Mutations in a nanobody directed at a Chlamydiota acylphosphatase

The target is an acylphosphatase from Chlamydiota, possibly one domain of the protein. The site spans loops, a neighbouring strand and adjoining helices. All structures and effects on binding are computed predictions, not laboratory measurements.

Target sequence: MHDEATYFLFRGRVQGVFFRATAKEIADRAGIKGFVRNLPGGEVELLAQGTQAQRAKLEKELLSAFCCTLVKKESRPLERSFDGFKIEF

Starting nanobody: DVQLVESGGGLVQPGGSLRLSCAASGDIFSSLDLGWYRQAPGKQRELVATIMINGNTWYADSVKGRFTISRDNAKNTVYLQMNSLRPEDTAVYYCNAEERVGYTTTAEYWGQGTLVTVSS

Folding the sequences together gives this model.
């Protein structure tokens, strides 16, 4: 079985550049692949492909560093390959 | 328009301490989210620490427990206290700030950097 992906949806003060930059820094250091992207209406979506421990670290650090809540967390099958972790627009 | 000016860099021995400062011009400092990046020679720039307008902080694993970010809104200044410095902390340190209106980033500001060298 390939590495799993987890889809996250964050709500709160999350659409600044530092939320996405922090996510990317954590992901790059851990070897997590995927993306983070601002959505219309103020939420941020994040897809993380990596080990469960790597994904949990990303989640905990973002929730601790930002005034935000996690409103969705879903396991997803890997539908495409990612070349690293990207901030998308 | 905000200008960011870093200071406090220099040469320090391993195990030593430095305090970096980043002074911001203008009167919107209390509305800025702030961060410190660093870039060592030949390496990619990395985010080191952030501090949000509500005071929440984040630290990269490489500096956690040794570095402390803080802000003083009365002085329009963000600080990075760096303790227990090691040679791998040698880098140019950059202050970065973000201004937003609602969900929209209206501006991002960068300082020119201050060099920290940790060596015997």
């Amino acid at each position: 079985m390939h590495d799993e992906a987890t889809y996250f949806l964050f709500r709160g003060r999350v659409q600044g550049v530092f939320f996405r930059a922090t996510a990317k820094e954590i992901a790059d250091r851990a070897g997590i692949k995927g993306f983070v992207r601002n959505l219309p209406g103020g939420e941020v979506e994040l897809l993380a492909q990596g080990t469960q421990a790597q994904r949990a670290k990303l989640e905990k650090e973002l929730l601790s560093a930002f005034c935000c809540t996690l409103v969705k967390k879903e396991s997803r099958p890997l539908e495409r390959s990612f070349d690293g972790f990207k901030i998308e627009f | 328009d905000v200008q960011l000016v870093e200071s406090g860099g220099g040469l320090v021995q391993p195990g030593g301490s430095l305090r970096l400062s980043c002074a911001a011009s203008g009167d919107i400092f209390s509305s800025l989210d702030l961060g410190w990046y660093r870039q060592a020679p030949g390496k990619q720039r990395e985010l080191v620490a952030t501090i949000m307008i509500n005071g929440n902080t984040w630290y990269a694993d490489s500096v956690k427990g040794r570095f402390t970010i803080s802000r003083d809104n009365a002085k329009n200044t963000v600080y990075l206290q760096m303790n227990s410095l090691r040679p791998e902390d040698t880098a140019v340190y950059y202050c970065n700030a973000e201004e937003r209106v609602g969900y929209t980033t209206t501006a991002e500001y960068w300082g020119q950097g201050t060099l920290v060298t940790v060596s015997s």

Numbering is sequential along each chain, not by an antibody scheme. All mutations are in the binder, and each variant is built on and compared with the running best, initially the starting nanobody.

(1) For this binder, T57V+W58F+N96F is predicted to hinder binding severely, leaving no reliable pose. In CDR2, Trp58 lies against target Thr22, Glu25, Ile26 and Ala65 and hydrogen-bonds to target Glu61, a bond phenylalanine cannot make. Thr57 only grazes the target, while Asn96 in CDR3 meets target Phe18. Any of the mutations could be responsible.

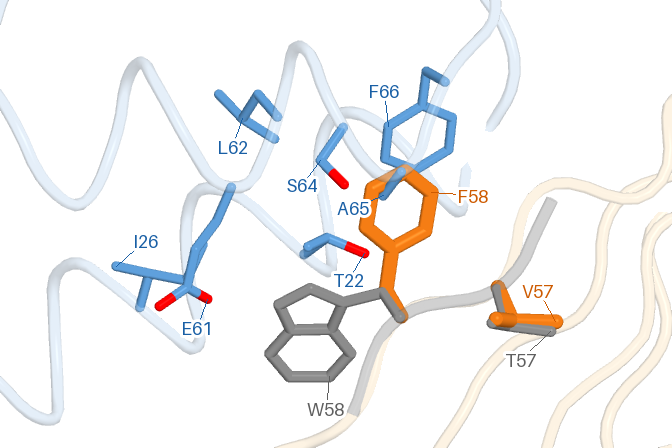
W58F and T57V overlaid on the earlier pose near target Thr22, Ile26, Glu61 and Ala65, with old side chains gray, new ones orange and target residues blue. In every panel, a dashed line is a polar contact in that particular model; the description keeps to bonds found in a majority of the models.

(2) E99L+T104G raises predicted affinity and becomes the running best. Neither CDR3 position touches the target consistently beforehand, and afterwards Gly104 merely brushes target Gln15. These contacts do not explain the gain.

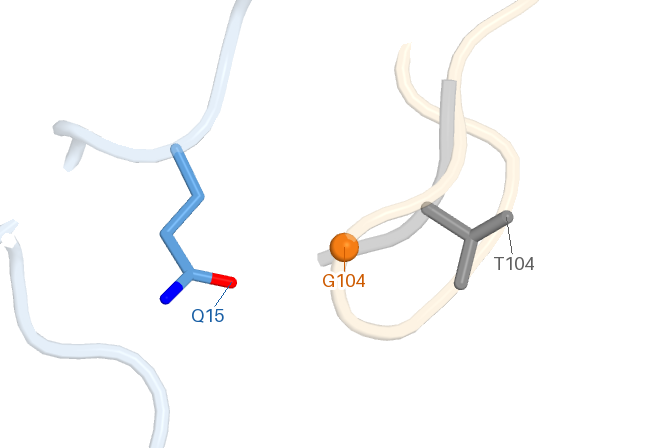
T104G beside target Gln15.

(3) Consider D33A+R100D+Y103G, which improves modelled binding and is carried forward. In CDR1, Ala33 gives up the aspartate's salt bridge to target Arg13 but rests against target Val17 as well as Phe18. Asp100 replaces an arginine close to that same positive Arg13 and contacts target Gln15; position 103 stays peripheral. Binder Glu98 gains a hydrogen bond to the target Phe18 backbone, although some CDR2 packing is lost. Reduced repulsion and a closer nonpolar fit may both contribute.

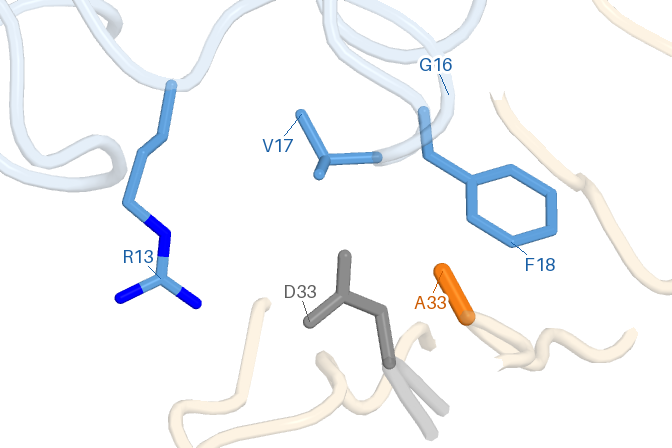
D33A with target Arg13, Val17 and Phe18.

(4) The model suggests that M52Q+I53S+T106V enhances recognition, making it the running best. Gln52 keeps methionine's packing against target Val17 and Phe66 and adds a hydrogen bond to the target Ala65 backbone. Ser53 hydrogen-bonds to target Arg13, which isoleucine only grazes. Val106 trades a hydrogen bond with target Asn38 for contact with target Gly16. The new polar pairings plausibly help.

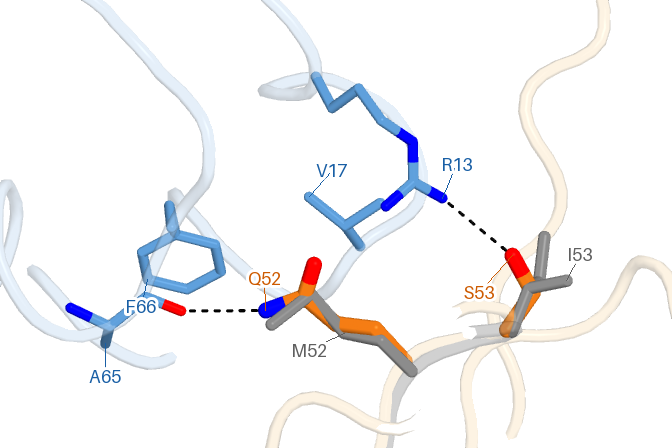
M52Q and I53S with target Arg13, Val17, Ala65 and Phe66.

(5) In the calculations, N96Y+L99V+V106P appears to compromise binding strongly. Tyr96 still meets target Phe18 and position 99 remains marginal, but Pro106 contacts target Arg20 instead of Gly16. Framework Glu46 loses its salt bridge to target Arg29, suggesting a shift beyond the mutated sites.

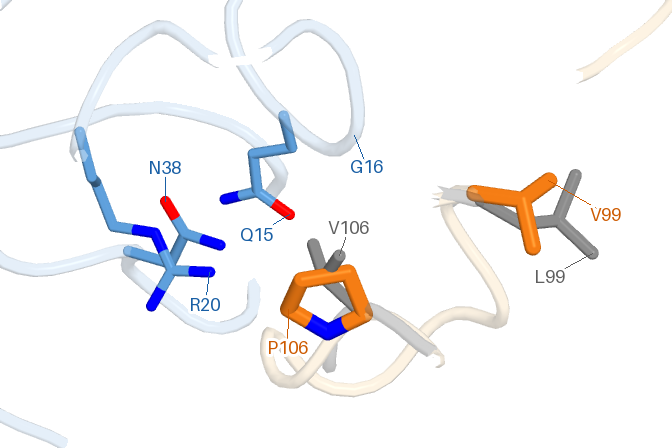
V106P and L99V near target Gln15, Gly16, Arg20 and Asn38.

(6) For this binder, G35D+N96R+E98D is expected to weaken binding greatly, and no dependable pose emerges. It places charges at positions 35 and 96, beside the nonpolar ring of target Phe18. Aspartate may also be too short to reproduce Glu98's hydrogen bonds to the backbone of target Val17 and Phe18.

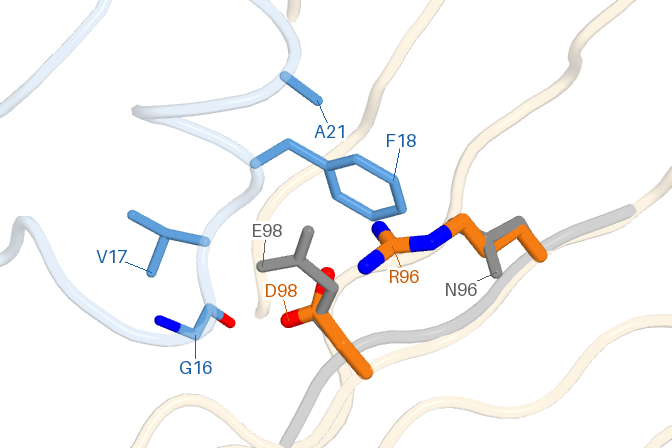
E98D and N96R overlaid on the earlier pose near target Gly16, Val17 and Phe18.

(7) N56K+W58T+L99F lowers predicted affinity sharply. Lys56 gains a hydrogen bond to the target Ser64 backbone, but Thr58 only skims the helical surface that tryptophan covers, and Phe99 stays marginal. The binder also loses its Glu46 salt bridge and backbone hydrogen bonds from Leu47 and Gly104. Removing the broad ring may loosen the whole interface.

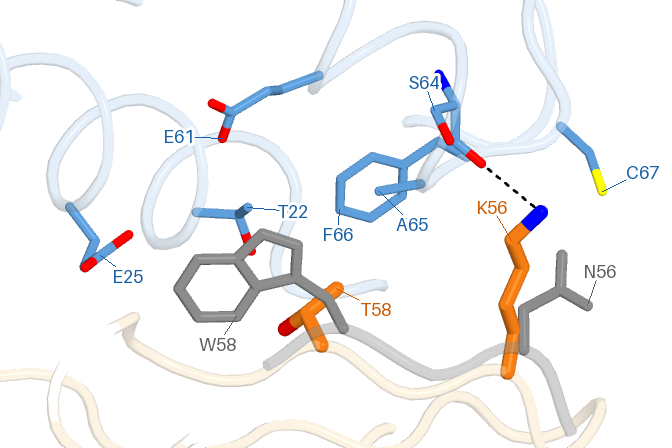
W58T and N56K near target Thr22, Glu25, Ser64 and Ala65.

(8) Consider G35F+T50L+N96M, which worsens modelled binding so much that the pose becomes uncertain. The original residues all border target Phe18, and every replacement is larger. Crowding may outweigh any benefit from nonpolar surface.

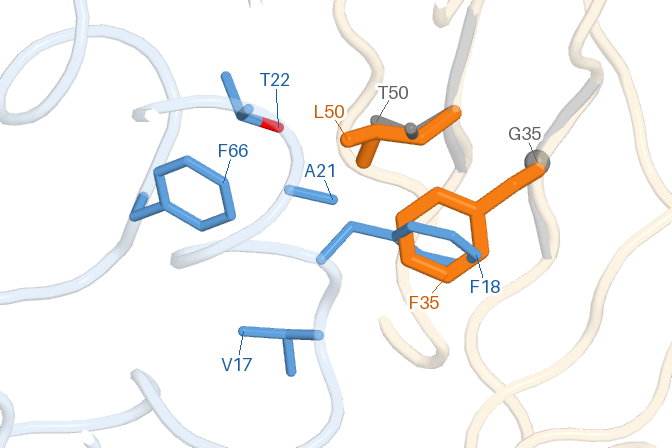
T50L and G35F overlaid on the earlier pose near target Val17, Phe18 and Ala21.

(9) The model suggests that G35F+G103T greatly hinders recognition, with no credible pose. Gly35 and Gly103 only graze target Phe18 and Pro40, respectively. Light contact need not mean spare room, since glycine may permit close approach or an unusual backbone shape.

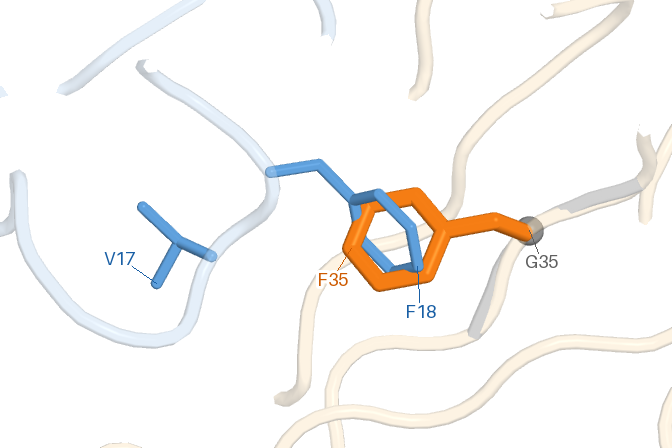
G35F overlaid on the earlier pose beside target Val17 and Phe18.

(10) In the calculations, L34I+G35F+E98Y appears to compromise binding severely and yields no settled pose. Leu34 has little target contact to lose, but aromatic rings at 35 and 98 probably crowd target Phe18, and tyrosine removes the carboxylate that engages the target backbone.

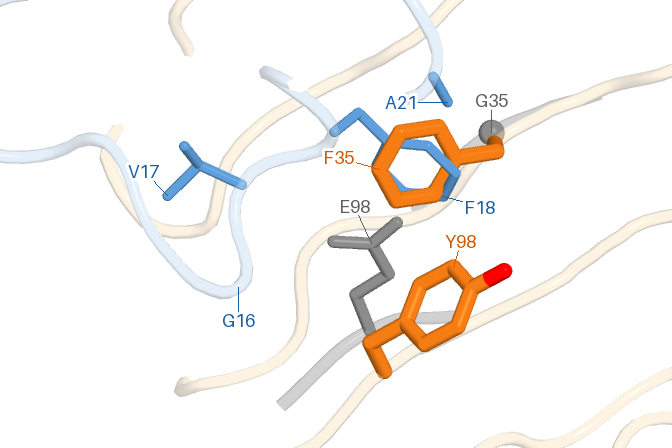
E98Y and G35F overlaid on the earlier pose near target Gly16, Val17 and Phe18.

(11) For this binder, A33L+N96T+L99I is predicted to hinder binding markedly, leaving the placement unresolved. Leucine may overfill Ala33's space against target Val17 and Phe18, while branched threonine alters another neighbour of Phe18. Leu99 only brushes target Gly16 beforehand.

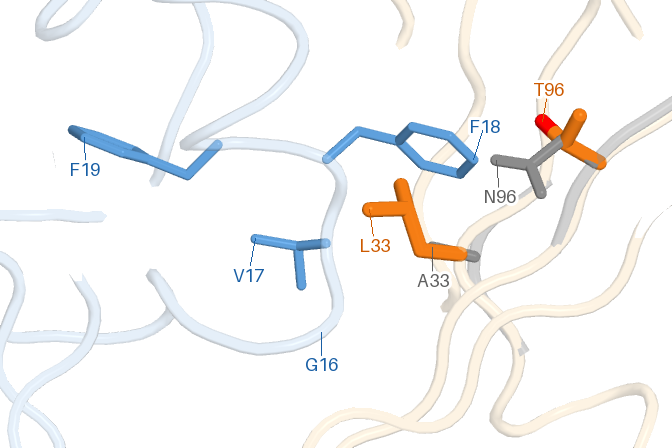
A33L and N96T overlaid on the earlier pose near target Val17 and Phe18.

(12) A33K+G35S+S53E lowers predicted affinity steeply, without a trustworthy pose. Lys33 brings a long, charged side chain to a nonpolar contact near target Arg13, and Ser35 adds bulk beside target Phe18. Glu53 could in principle replace serine's hydrogen bond to Arg13 with a salt bridge, but it does not rescue this combination.

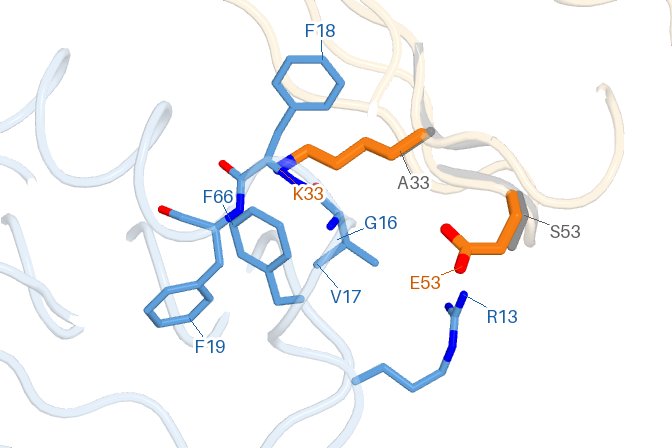
A33K and S53E overlaid on the earlier pose near target Arg13, Val17 and Phe18.

(13) Consider N56G+G104K, which worsens modelled binding considerably. Gly56 loses an already faint contact. Lys104 merely skirts target Gln15 and Pro40, lacking glycine's backbone hydrogen bond to target Asn38. Binder Ser53 and Glu98 also lose hydrogen bonds to target Arg13 and Val17, respectively, so CDR3 may depend on glycine here to seat properly.

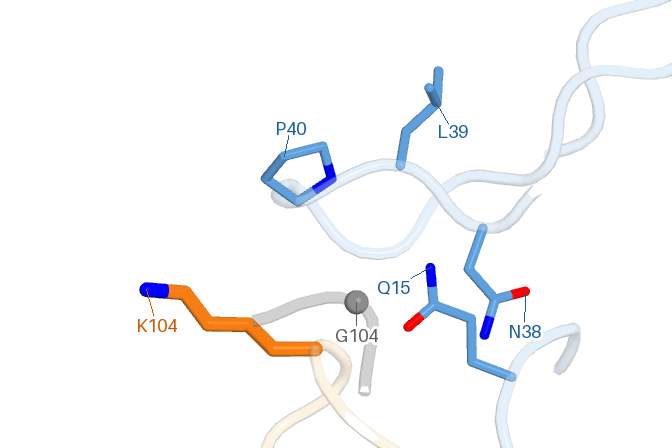
G104K near target Gln15, Asn38 and Pro40.

(14) The model suggests that A33V+E98H strongly hinders recognition. Val33 retains alanine's contacts, but His98 touches target Phe18 without glutamate's hydrogen bonds to the loop backbone, a likely cost. Binder Gln52 switches its hydrogen bond from target Ala65 to Val17.

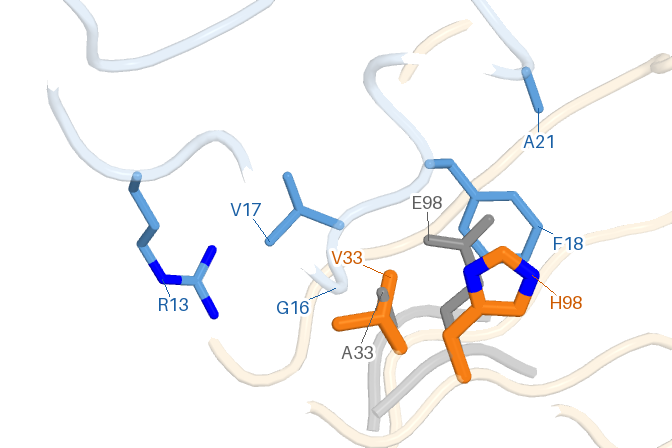
E98H and A33V near target Gly16, Val17 and Phe18.

(15) In the calculations, A33V+L34F+G104L appears to compromise binding heavily, and the pose is unreliable. It enlarges CDR1 residues bordering target Phe18 and replaces the glycine whose backbone bonds to target Asn38. Either region could account for the decline.

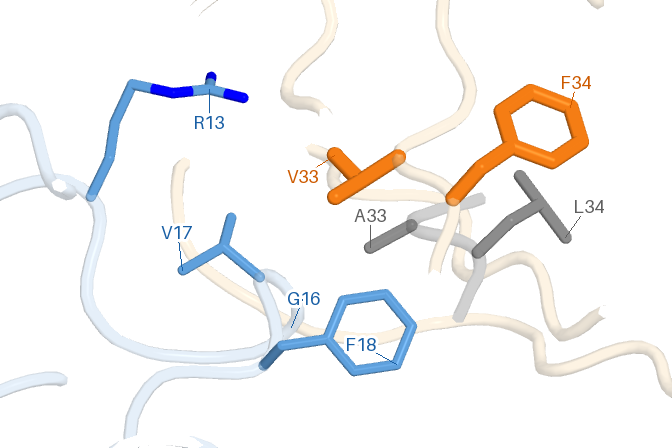
A33V and L34F near target Arg13, Val17 and Phe18.

(16) For this binder, A33S+N54L+E98K is expected to hinder binding substantially. Ser33 keeps alanine's contacts, while Leu54 largely loses asparagine's contact with target Arg13. Lys98 still lies against target Gly16 and Phe18 but cannot accept backbone hydrogen bonds, suggesting that packing alone is insufficient there. Binder Gln52 again switches to target Val17.

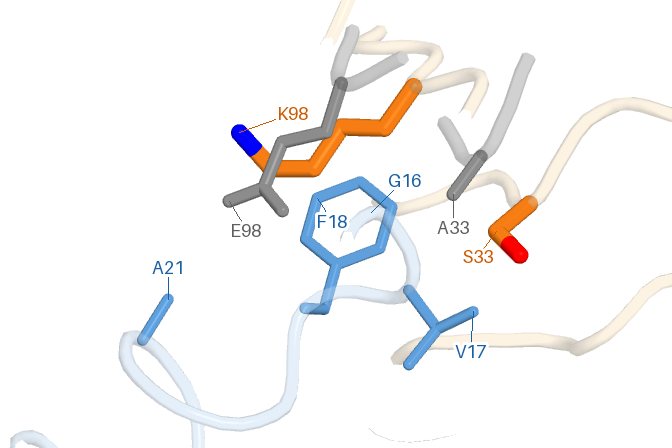
E98K and A33S near target Gly16, Val17 and Phe18.

(17) Q52I+E98L+D100H greatly lowers predicted affinity, with no well-defined pose. Isoleucine and leucine cannot supply the side-chain hydrogen bonds that Gln52 and Glu98 make to the target backbone, and His100 removes the negative charge beside target Gln15. The loss of polar anchors is a plausible cause.

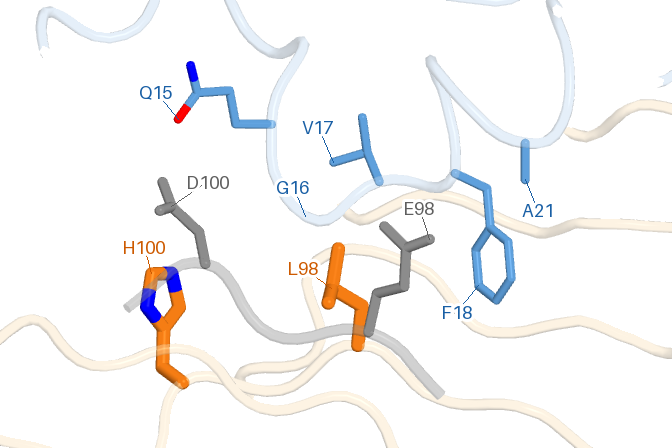
E98L and D100H overlaid on the earlier pose near target Gln15, Val17 and Phe18.

(18) Consider A33I+G103F+V106T, which worsens modelled binding by a wide margin. Ile33 still meets target Val17 and Phe18, Phe103 stays peripheral, and Thr106 hydrogen-bonds to target Arg20 instead of resting on Gly16. Binder Ser53 loses its bond to target Arg13, and Gln52 leaves target Ala65 and Phe66 to bond with Val17. That recurring switch suggests that side chains larger than alanine at 33 displace CDR2.

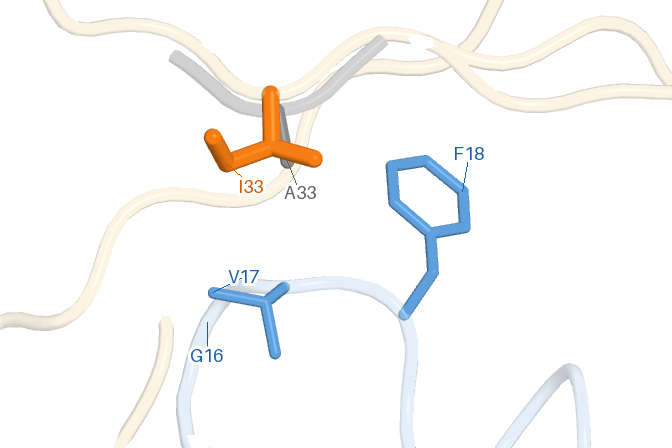
A33I with target Gly16, Val17 and Phe18.

The best design overall is variant 4, which carries D33A+M52Q+I53S+E99L+R100D+Y103G+T104G+T106V. Its interface is confidently modelled, and its predicted binding is far better than that of the starting nanobody.

Final nanobody: DVQLVESGGGLVQPGGSLRLSCAASGDIFSSLALGWYRQAPGKQRELVATIQSNGNTWYADSVKGRFTISRDNAKNTVYLQMNSLRPEDTAVYYCNAELDVGGGTVAEYWGQGTLVTVSS

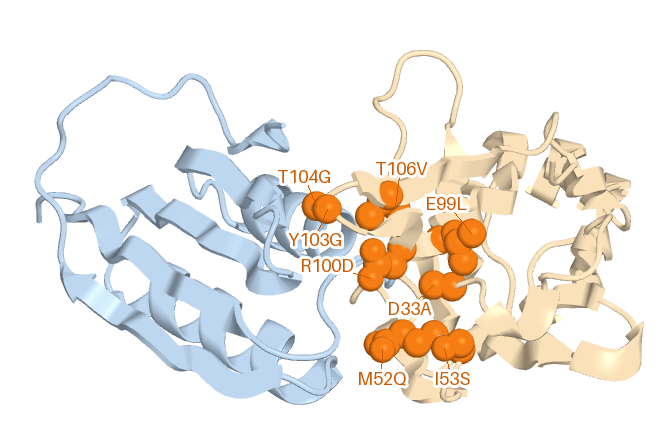
The final complex, with the target pale blue, the binder pale orange and side chains that differ from the start as orange spheres.

No mutation is tested alone, so preferences at individual positions are inferences. The predictions favor a binder that surrounds target Phe18 with compact residues (Ala33, Gly35, Thr50 and Asn96) and offers the loop backbone a glutamate at 98. They also favor polar partners in CDR2, with Gln52 bonding to target Ala65 and Ser53 to target Arg13. Binder Trp58 and Leu47 provide broad cover for the target helices, and framework Glu46 and Asp61 pair with target Arg29 and Lys57. In CDR3, the preferred combination has aspartate rather than arginine at 100, glycines at 103 and 104, and valine at 106 against target Gly16. The changes to avoid are added bulk or charge around target Phe18, a smaller residue at binder position 58, and replacement of Glu98 or Gly104.